# Shaping a minibinder against a Hyphomicrobiales STAS domain-containing protein

The target, a STAS domain-containing protein from Hyphomicrobiales: MPRSTETECGPCTTAEREAALGEDMIAAAPPRPETHAVVIGHRTLPLVLTLMHRGCAAVAGLQLGTRAPDSEPADLAWIADPRTDAELHAAMEAACHRIGPQGRVVLDVTSLAQAGGLAAVQRLITAFGLSVASIGDSSLHLILVATRAPTMARAA

The starting design, a 63-residue minibinder: PDEIVKEIRKALKEFDIDDYEIERFPLSGGREIIIRVYVKDRKDKKRKKKKIVFVYPKEEEEN

Modelled complex:
């Protein structure tokens, strides 16, 4: 029997999975030219560089667990692989502090959906006042795109 | 802080980015390390420098 067939037949290392994540997040919501983006996650560096290469004018990378410094508004926020509800909550606070009414949040929720189900993730996103506009399920990642809720015609 | 900059330079090389400046302007009074990178956009043919900001937790330096 195979000794380490997954090693030979499993090309998705951590680094390769991280590289594929950037492409999947771009495919879910392609950035417009001159986008100002923020990336919040555990390892932001390759994602930040991916966005810069795709034409973003400015990109900030915020490692999870840092306070958001005074920072420029963003048109696009990426939340990469939060692994606990607390991490997702903190990342959403940072993203929502930066995005404007037309901003988009792209979230890799693969770990959380596997751990606690997608519905719980969607409820937290909705609690921040965002609407999930799409759900993408690639071979490697579960990616949500959320926008601020549309203008209410009349609010109570 | 030099280890973080080494990682950034390594990643920039892996992304085939060789024309950039790194700025470590004054540390905030907070608990974060802020590193700014200004990249000249050779591949896009635009002359504007692109701005990257990295925010990391501060390495423990004090007792």
């Amino acid at each position: 029997m195979p000794r380490s067939t997954e090693t030979e037949c499993g090309p998705c290392t951590t680094a390769e999975r991280e590289a594929a994540l950037g492409e999947d997040m771009i495919a879910a919501a392609p950035p417009r030219p001159e986008t100002h983006a923020v990336v919040i996650g555990h390892r932001t560096l390759p994602l930040v560089l991916t966005l810069m290469h795709r034409g973003c004018a400015a990109v900030a990378g915020l490692q999870l667990g840092t306070r958001a410094p005074d920072s420029e508004p963003a048109d696009l926020a990426w939340i990469a692989d939060p692994r606990t509800d607390a991490e997702l909550h903190a990342a959403m606070e940072a993203a929502c502090h930066r995005i404007g009414p037309q901003g988009r949040v792209v979230l890799d929720v693969t770990s959380l959906a596997q751990a606690g189900g997608l519905a719980a993730v969607q409820r937290l996103i909705t609690a921040f006042g965002l609407s999930v506009a799409s759900i993408g399920d690639s071979s490697l990642h579960l990616i949500l795109v959320a926008t601020r809720a549309p203008t209410m015609a009349r609010a109570a | 802080p030099d280890e973080i900059v080494k990682e950034i330079r390594k990643a920039l090389k892996e992304f085939d980015i060789d024309d950039y400046e790194i700025e470590r302007f004054p540390l905030s009074g907070g608990r974060e390390i802020i590193i700014r990178v200004y990249v000249k956009d050779r591949k896009d043919k635009k002359r504007k420098k692109k701005k990257i900001v990295f925010v990391y937790p501060k390495e423990e330096e004090e007792n």

The site combined a target helix carrying L45, V48, L49 and M52, a strand running from A58 to Q63, and a loop containing T66, R67 and P69. The binder's strand 3 paired with that target strand, its helix 1 lay against the target helix, and its strand 2 reached the loop.

Every structure and binding verdict here came from computation, with no experimental measurement behind it. Each trial was made on the best design so far, called the baseline, and compared with it.

## Strand 3 and the target face around M52

Trial 1 made the substitution I52R in strand 3, where the binder's isoleucine had rested against target V48 and M52. For predicted binding to the target, I52R was very harmful, and it was dropped. No reliable pose emerged, so there were no new contacts to inspect. Most likely, a long, charged side chain was a poor match for this greasy patch, where it would have to give up water with little in return.

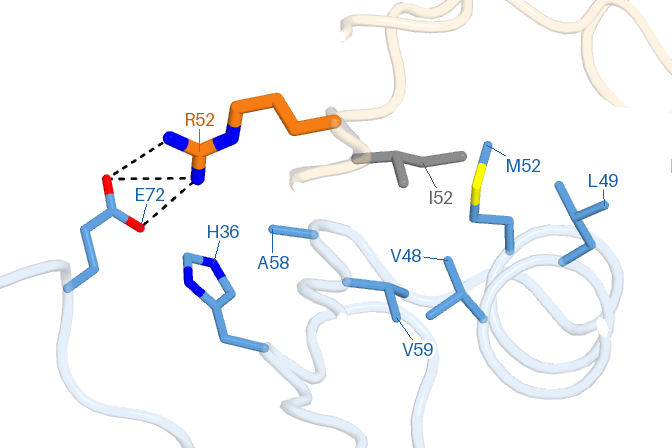
I52R near target V48, M52 and V59, with the old side chain in gray, the new one in orange and target residues in blue. These views use one predicted model apiece and draw its polar contacts as dashes; the text counts only contacts that most of the models share.

Trial 2 combined K46E, K51S, I52D and V53A. Binder K46 had no lasting target contact, while K51 formed backbone hydrogen bonds with target A57 and V59 and a salt bridge with E72. I52 touched V48 and M52, and V53 paired with V59 and G61 and leaned on A60. Basically, the set pushed predicted binding nowhere, and the baseline stayed.

The pose shifted, however. D52 took over the backbone bonds to A57 and V59, S51 and A53 met target M52, and binder F54 now paired with V59. Binder E32 lost its hold on the target loop. The strand had apparently slipped by one residue, which would turn the aspartate away from the hydrophobic patch and could explain why a charge was tolerated this time.

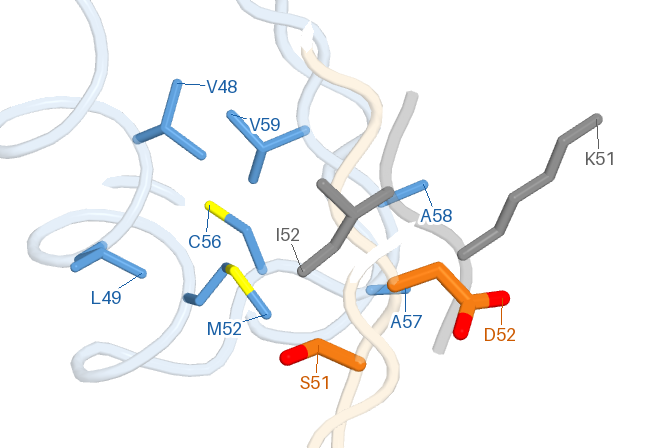
I52D and K51S, with target V48, M52, A57 and V59.

Trial 3 tried K51R alone, replacing the lysine that paired with target A57 and V59 and formed a salt bridge with E72. The takeaway for K51R was that modelled binding held steady, so lysine stayed. Arginine reproduced all those contacts, as one might expect: the charge was conserved, and strand pairing uses main-chain atoms.

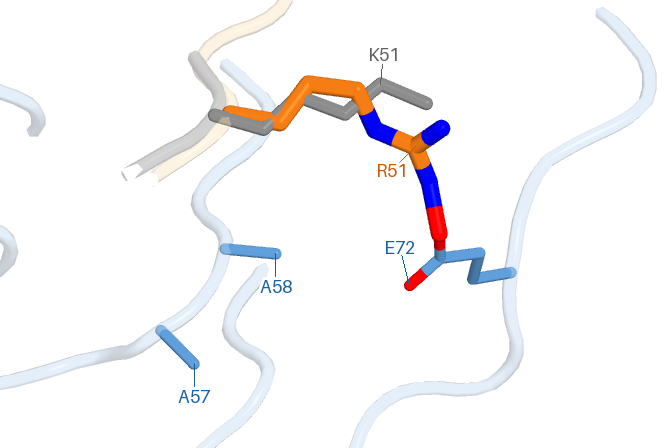
K51R beside target A57, A58 and E72.

## The flanks and middle of the interface

Trial 4 paired E7M with E32F. Binder E7, in helix 1, only grazed target L45, whereas E32, in strand 2, lay against T66 and hydrogen-bonded to the backbone of R67. The pair was harmful to predicted binding and was discarded. The complex could not be placed with confidence. Phenylalanine has no side-chain group to make that hydrogen bond, which makes E32F a plausible culprit, although neither substitution was tested alone.

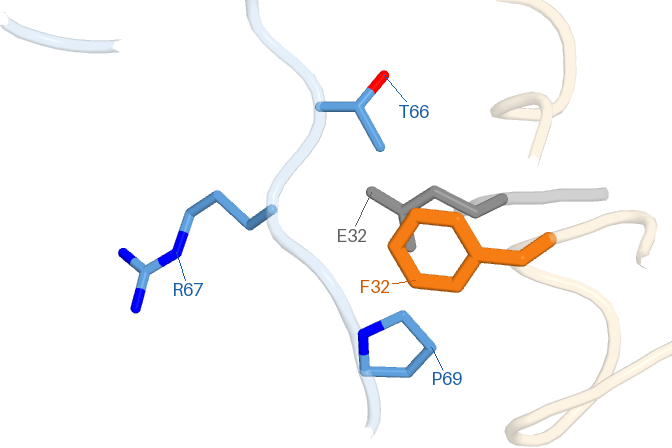
E32F beside target T66, R67 and P69.

Trial 5 tested I52L, again at the binder position facing target V48 and M52. The substitution pushed computed binding upward and became the new baseline. Leucine kept both contacts and also reached target V59. It has the same size and greasy character as isoleucine but branches farther from the backbone, which probably let it fit better between the target's helix and strand.

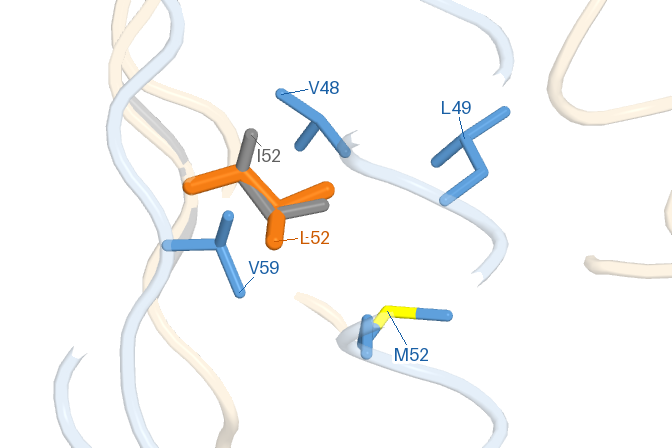
I52L among target V48, L49, M52 and V59.

Trial 6 introduced I4R and K6R in helix 1, where neither original residue had a consistent target contact. The upshot was that predicted binding improved, and both were carried forward. R4 only brushed target Q63, and R6 made no lasting contact. These contacts did not explain the gain, and neither arginine could be credited individually.

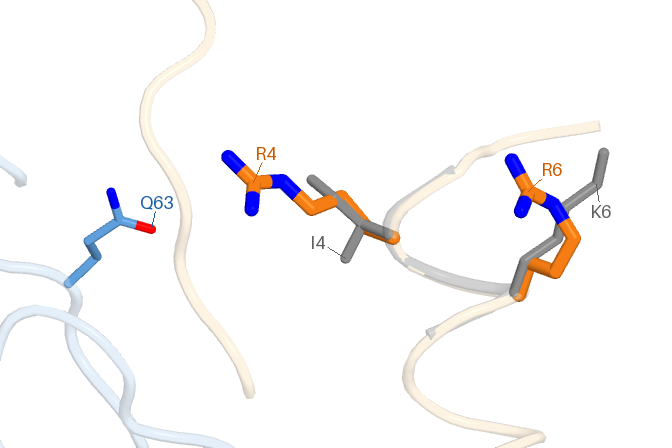
I4R and K6R, with target Q63.

Trial 7 made Y56A in strand 3, removing a ring that had rested on target Q63. For modelled binding, Y56A was harmful, so tyrosine was retained. Alanine made only glancing contact with Q63 and T66, and neighboring binder V55 lost its contact with T66. The ring probably both covered Q63 and steadied this end of the strand, jobs for which a methyl group was too small.

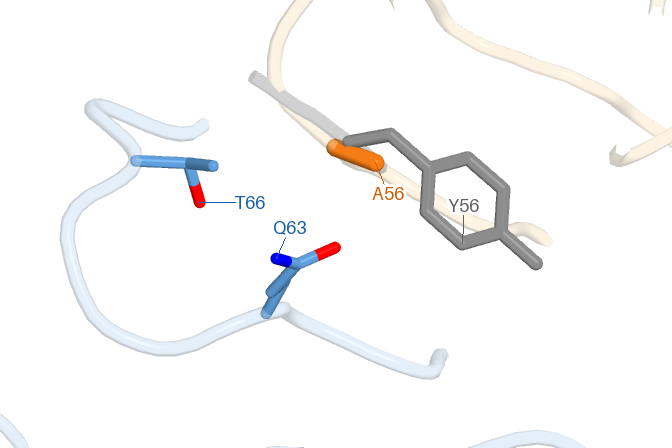
Y56A near target Q63 and T66.

## Helix 1 and the binder's loops

Trial 8 combined F15E with E59D. Binder F15 sat against target L49 and H53, while binder E59 had no regular partner. Together they moved predicted binding essentially nowhere, and neither was kept. E15 stayed against H53 and gained a hydrogen bond to it, but the L49 contact disappeared, as did that between binder I17 and target M52. D59 remained uninvolved. A polar interaction may have offset the lost hydrophobic packing, suggesting that position 15 did not need a ring.

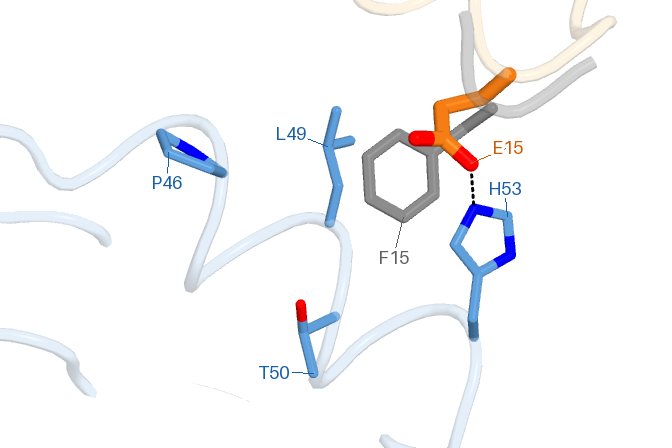
F15E near target L49, T50 and H53.

Trial 9 made A11I, F15L, R31E and K50W. Binder A11 touched target L45, F15 touched L49 and H53, and R31 sat near the similarly charged R67. K50 lay along target M52 and hydrogen-bonded to its backbone. The verdict was that predicted binding deteriorated sharply, and the set was dropped. No dependable pose was found. Extra bulk at 11 or 50 may have crowded the interface, outweighing any relief of charge repulsion at 31, but the effects could not be separated.

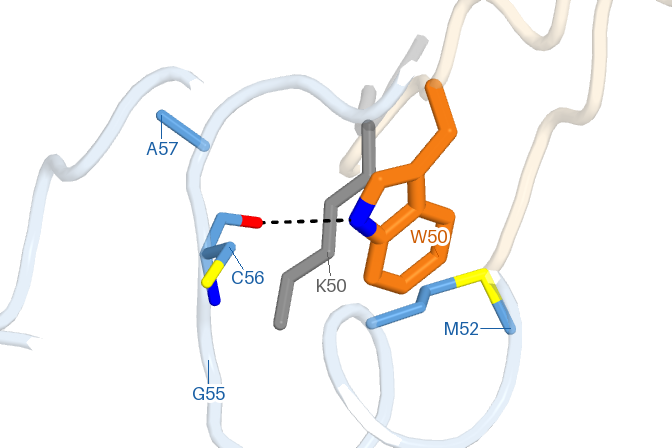
K50W near target M52, G55, C56 and A57.

Trial 10 tried E7Q, at the helix 1 residue that skimmed target L45. For computed binding, E7Q was inconsequential, and the baseline was unchanged. Glutamine skimmed L45 in the same way, while binder V55 lost contact with target P69. The charge at this peripheral position seemed to matter little.

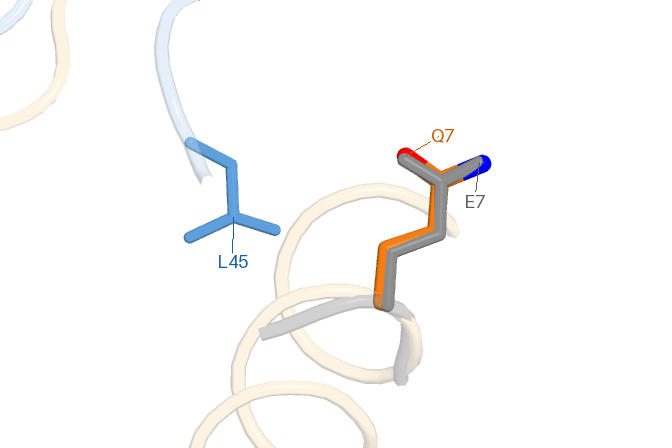
E7Q beside target L45.

Trial 11 combined A11I, R31L, E32I and K50E. These replaced the binder alanine against target L45, the arginine near R67, the glutamate that touched T66 and R67 and bonded to the R67 backbone, and the lysine that lay on M52 and bonded to its backbone. The combination pushed predicted binding steeply downward and was set aside.

Again, the model settled on no trustworthy pose. This set shared A11I and the loss of K50 with trial 9, and the loss of E32 with trial 4. That cast suspicion on those changes without isolating any of them.

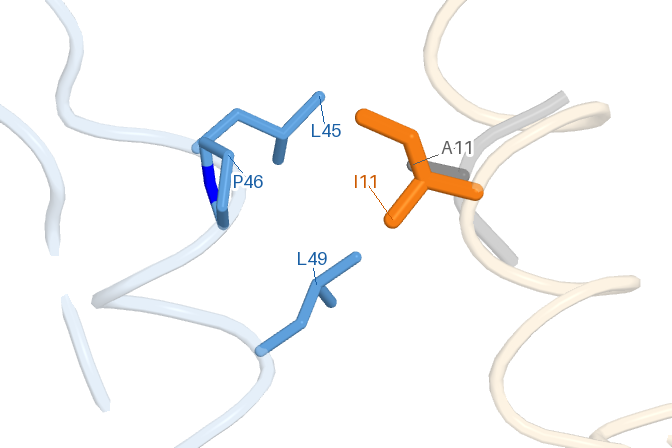
A11I near target L45, P46 and L49.

## The paired strand and its neighbors

Trial 12 made V55E. The binder's valine paired through its backbone with target G61 and Q63, and its side chain nestled against L62, T66 and P69. The takeaway was that modelled binding deteriorated, so valine stayed.

Glutamate kept the pairing and the L62 and P69 contacts, and it formed a salt bridge with target R98, while binder P57 picked up G65. However, E55 lost T66 and sat near the negative D70. Repulsion and the cost of partly burying a charge probably outweighed the new salt bridge.

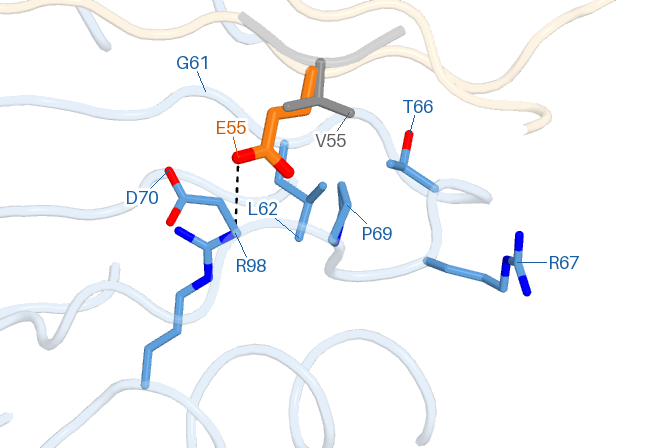
V55E among target L62, T66, P69, D70 and R98.

Trial 13 brought together F15R, K43R, K51I and P57R. Binder F15 contacted target L49 and H53, and K43 had no stable partner. K51 paired with A57 and V59 and bridged to E72, while P57 rested on Q63 and T66. For predicted binding, the set was beneficial, and it became the baseline.

R15 kept the L49 contact, R43 stayed clear of the target, and R57 made a backbone hydrogen bond to Q63. I51 preserved the pairing without the salt bridge. Binder I17 lost contact with target M52, and K50 lost its hydrogen bond there. Isoleucine's preference for strands may have helped, as may replacing proline, which lacks a backbone NH, but no single substitution could claim the gain.

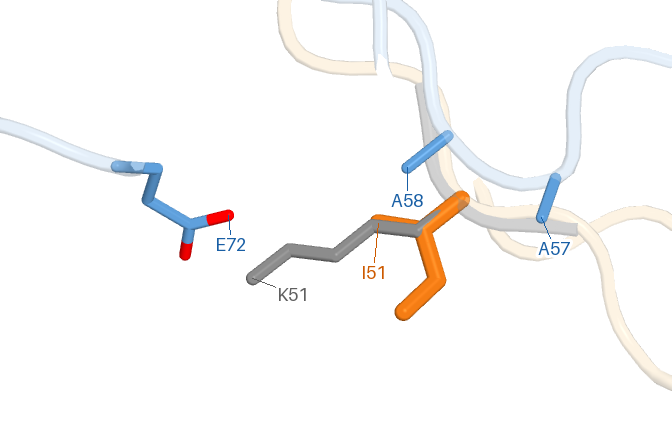
K51I beside target A57, A58 and E72.

Trial 14 tested L52F, where the binder's leucine touched target V48, M52 and V59. This pushed computed binding far downward, and leucine was retained. Phenylalanine still met V48 and M52 but lost V59. Being hydrophobic was apparently not enough, since the larger, rigid ring probably could not settle into the space that leucine filled.

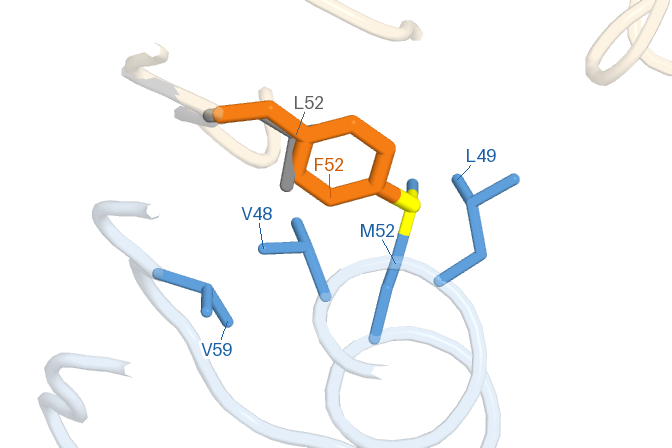
L52F among target V48, L49, M52 and V59.

Trial 15 paired K48R with V53L. Binder K48 lightly touched target E34, and V53 paired with V59 and G61 while resting on A60. The result was that predicted binding held steady, so neither was adopted. R48 formed a salt bridge with E34, and L53 kept valine's contacts. A salt bridge from a loop may be worth little when water competes for both charges.

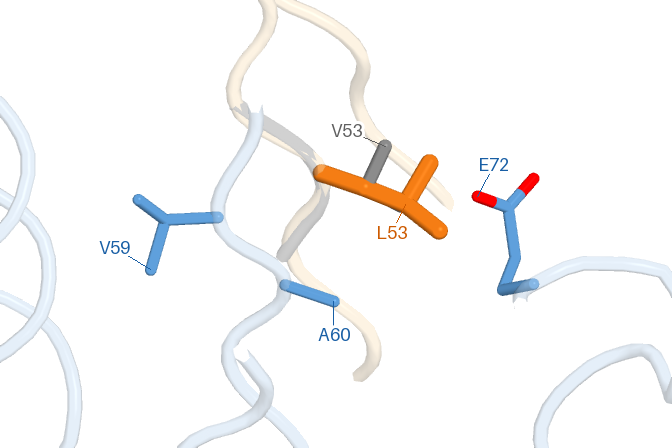
V53L near target V59, A60 and E72.

Trial 16 combined A11V, at the binder residue touching target L45, with V39E, at a strand 2 residue touching target M52. For modelled binding, the pair was inconsequential, and it was not carried forward.

V11 now met L49, M52 and H53, while E39 had no persistent contact. Binder R4 reached L45, and E14 hydrogen-bonded to H53. Meanwhile, R15 left L49, and K50 lost its contacts with M52 and C56. Helix 1 appeared to have slid along the target, trading one set of contacts for a comparable one.

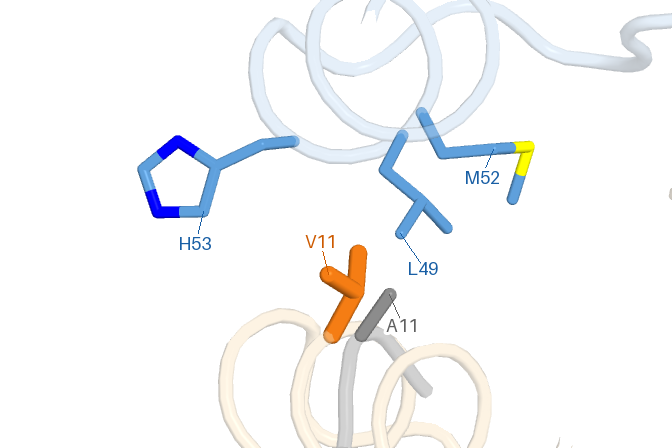
A11V with target L49, M52 and H53, the old binder laid onto the new pose.

## What this target wants from a binder

The best design overall came from trial 13: PDERVREIRKALKERDIDDYEIERFPLSGGREIIIRVYVKDRRDKKRKKKILVFVYRKEEEEN

It carried I4R, K6R, F15R, K43R, K51I, I52L and P57R. Its modelled interface was confident, and its predicted binding was far better than that of the starting design.

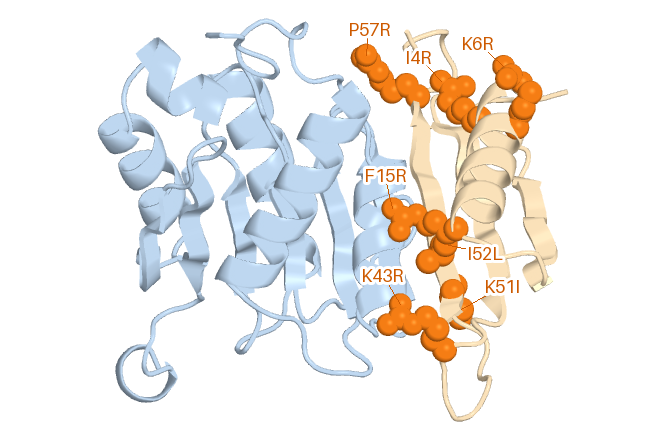
The final complex, with the target in pale blue, the binder in pale orange and side chains that differ from the start as orange spheres.

The predictions favored a binder strand that paired with target A57, V59, G61 and Q63 through positions 51, 53 and 55. Position 51 did not need its salt bridge, and 53 tolerated leucine alongside K48R. The clearest side-chain preferences were leucine at 52 against target V48, M52 and V59, nonpolar valine at 55 against L62 and T66, and tyrosine over alanine at 56 against Q63.

Around that core, binder I8, A11 and F54 covered target L45, and position 15 accepted charged residues. Binder I34 touched target P69, and R36 formed a salt bridge with D70, though neither was varied. Keeping E32, K50 and a small residue at 11 looked prudent, on evidence from combined substitutions only.

The predictions argued against arginine or phenylalanine at 52, glutamate at 55 and trimming the ring at 56. On this target, they favored intact strand pairing and well-fitted hydrophobic side chains over additional salt bridges.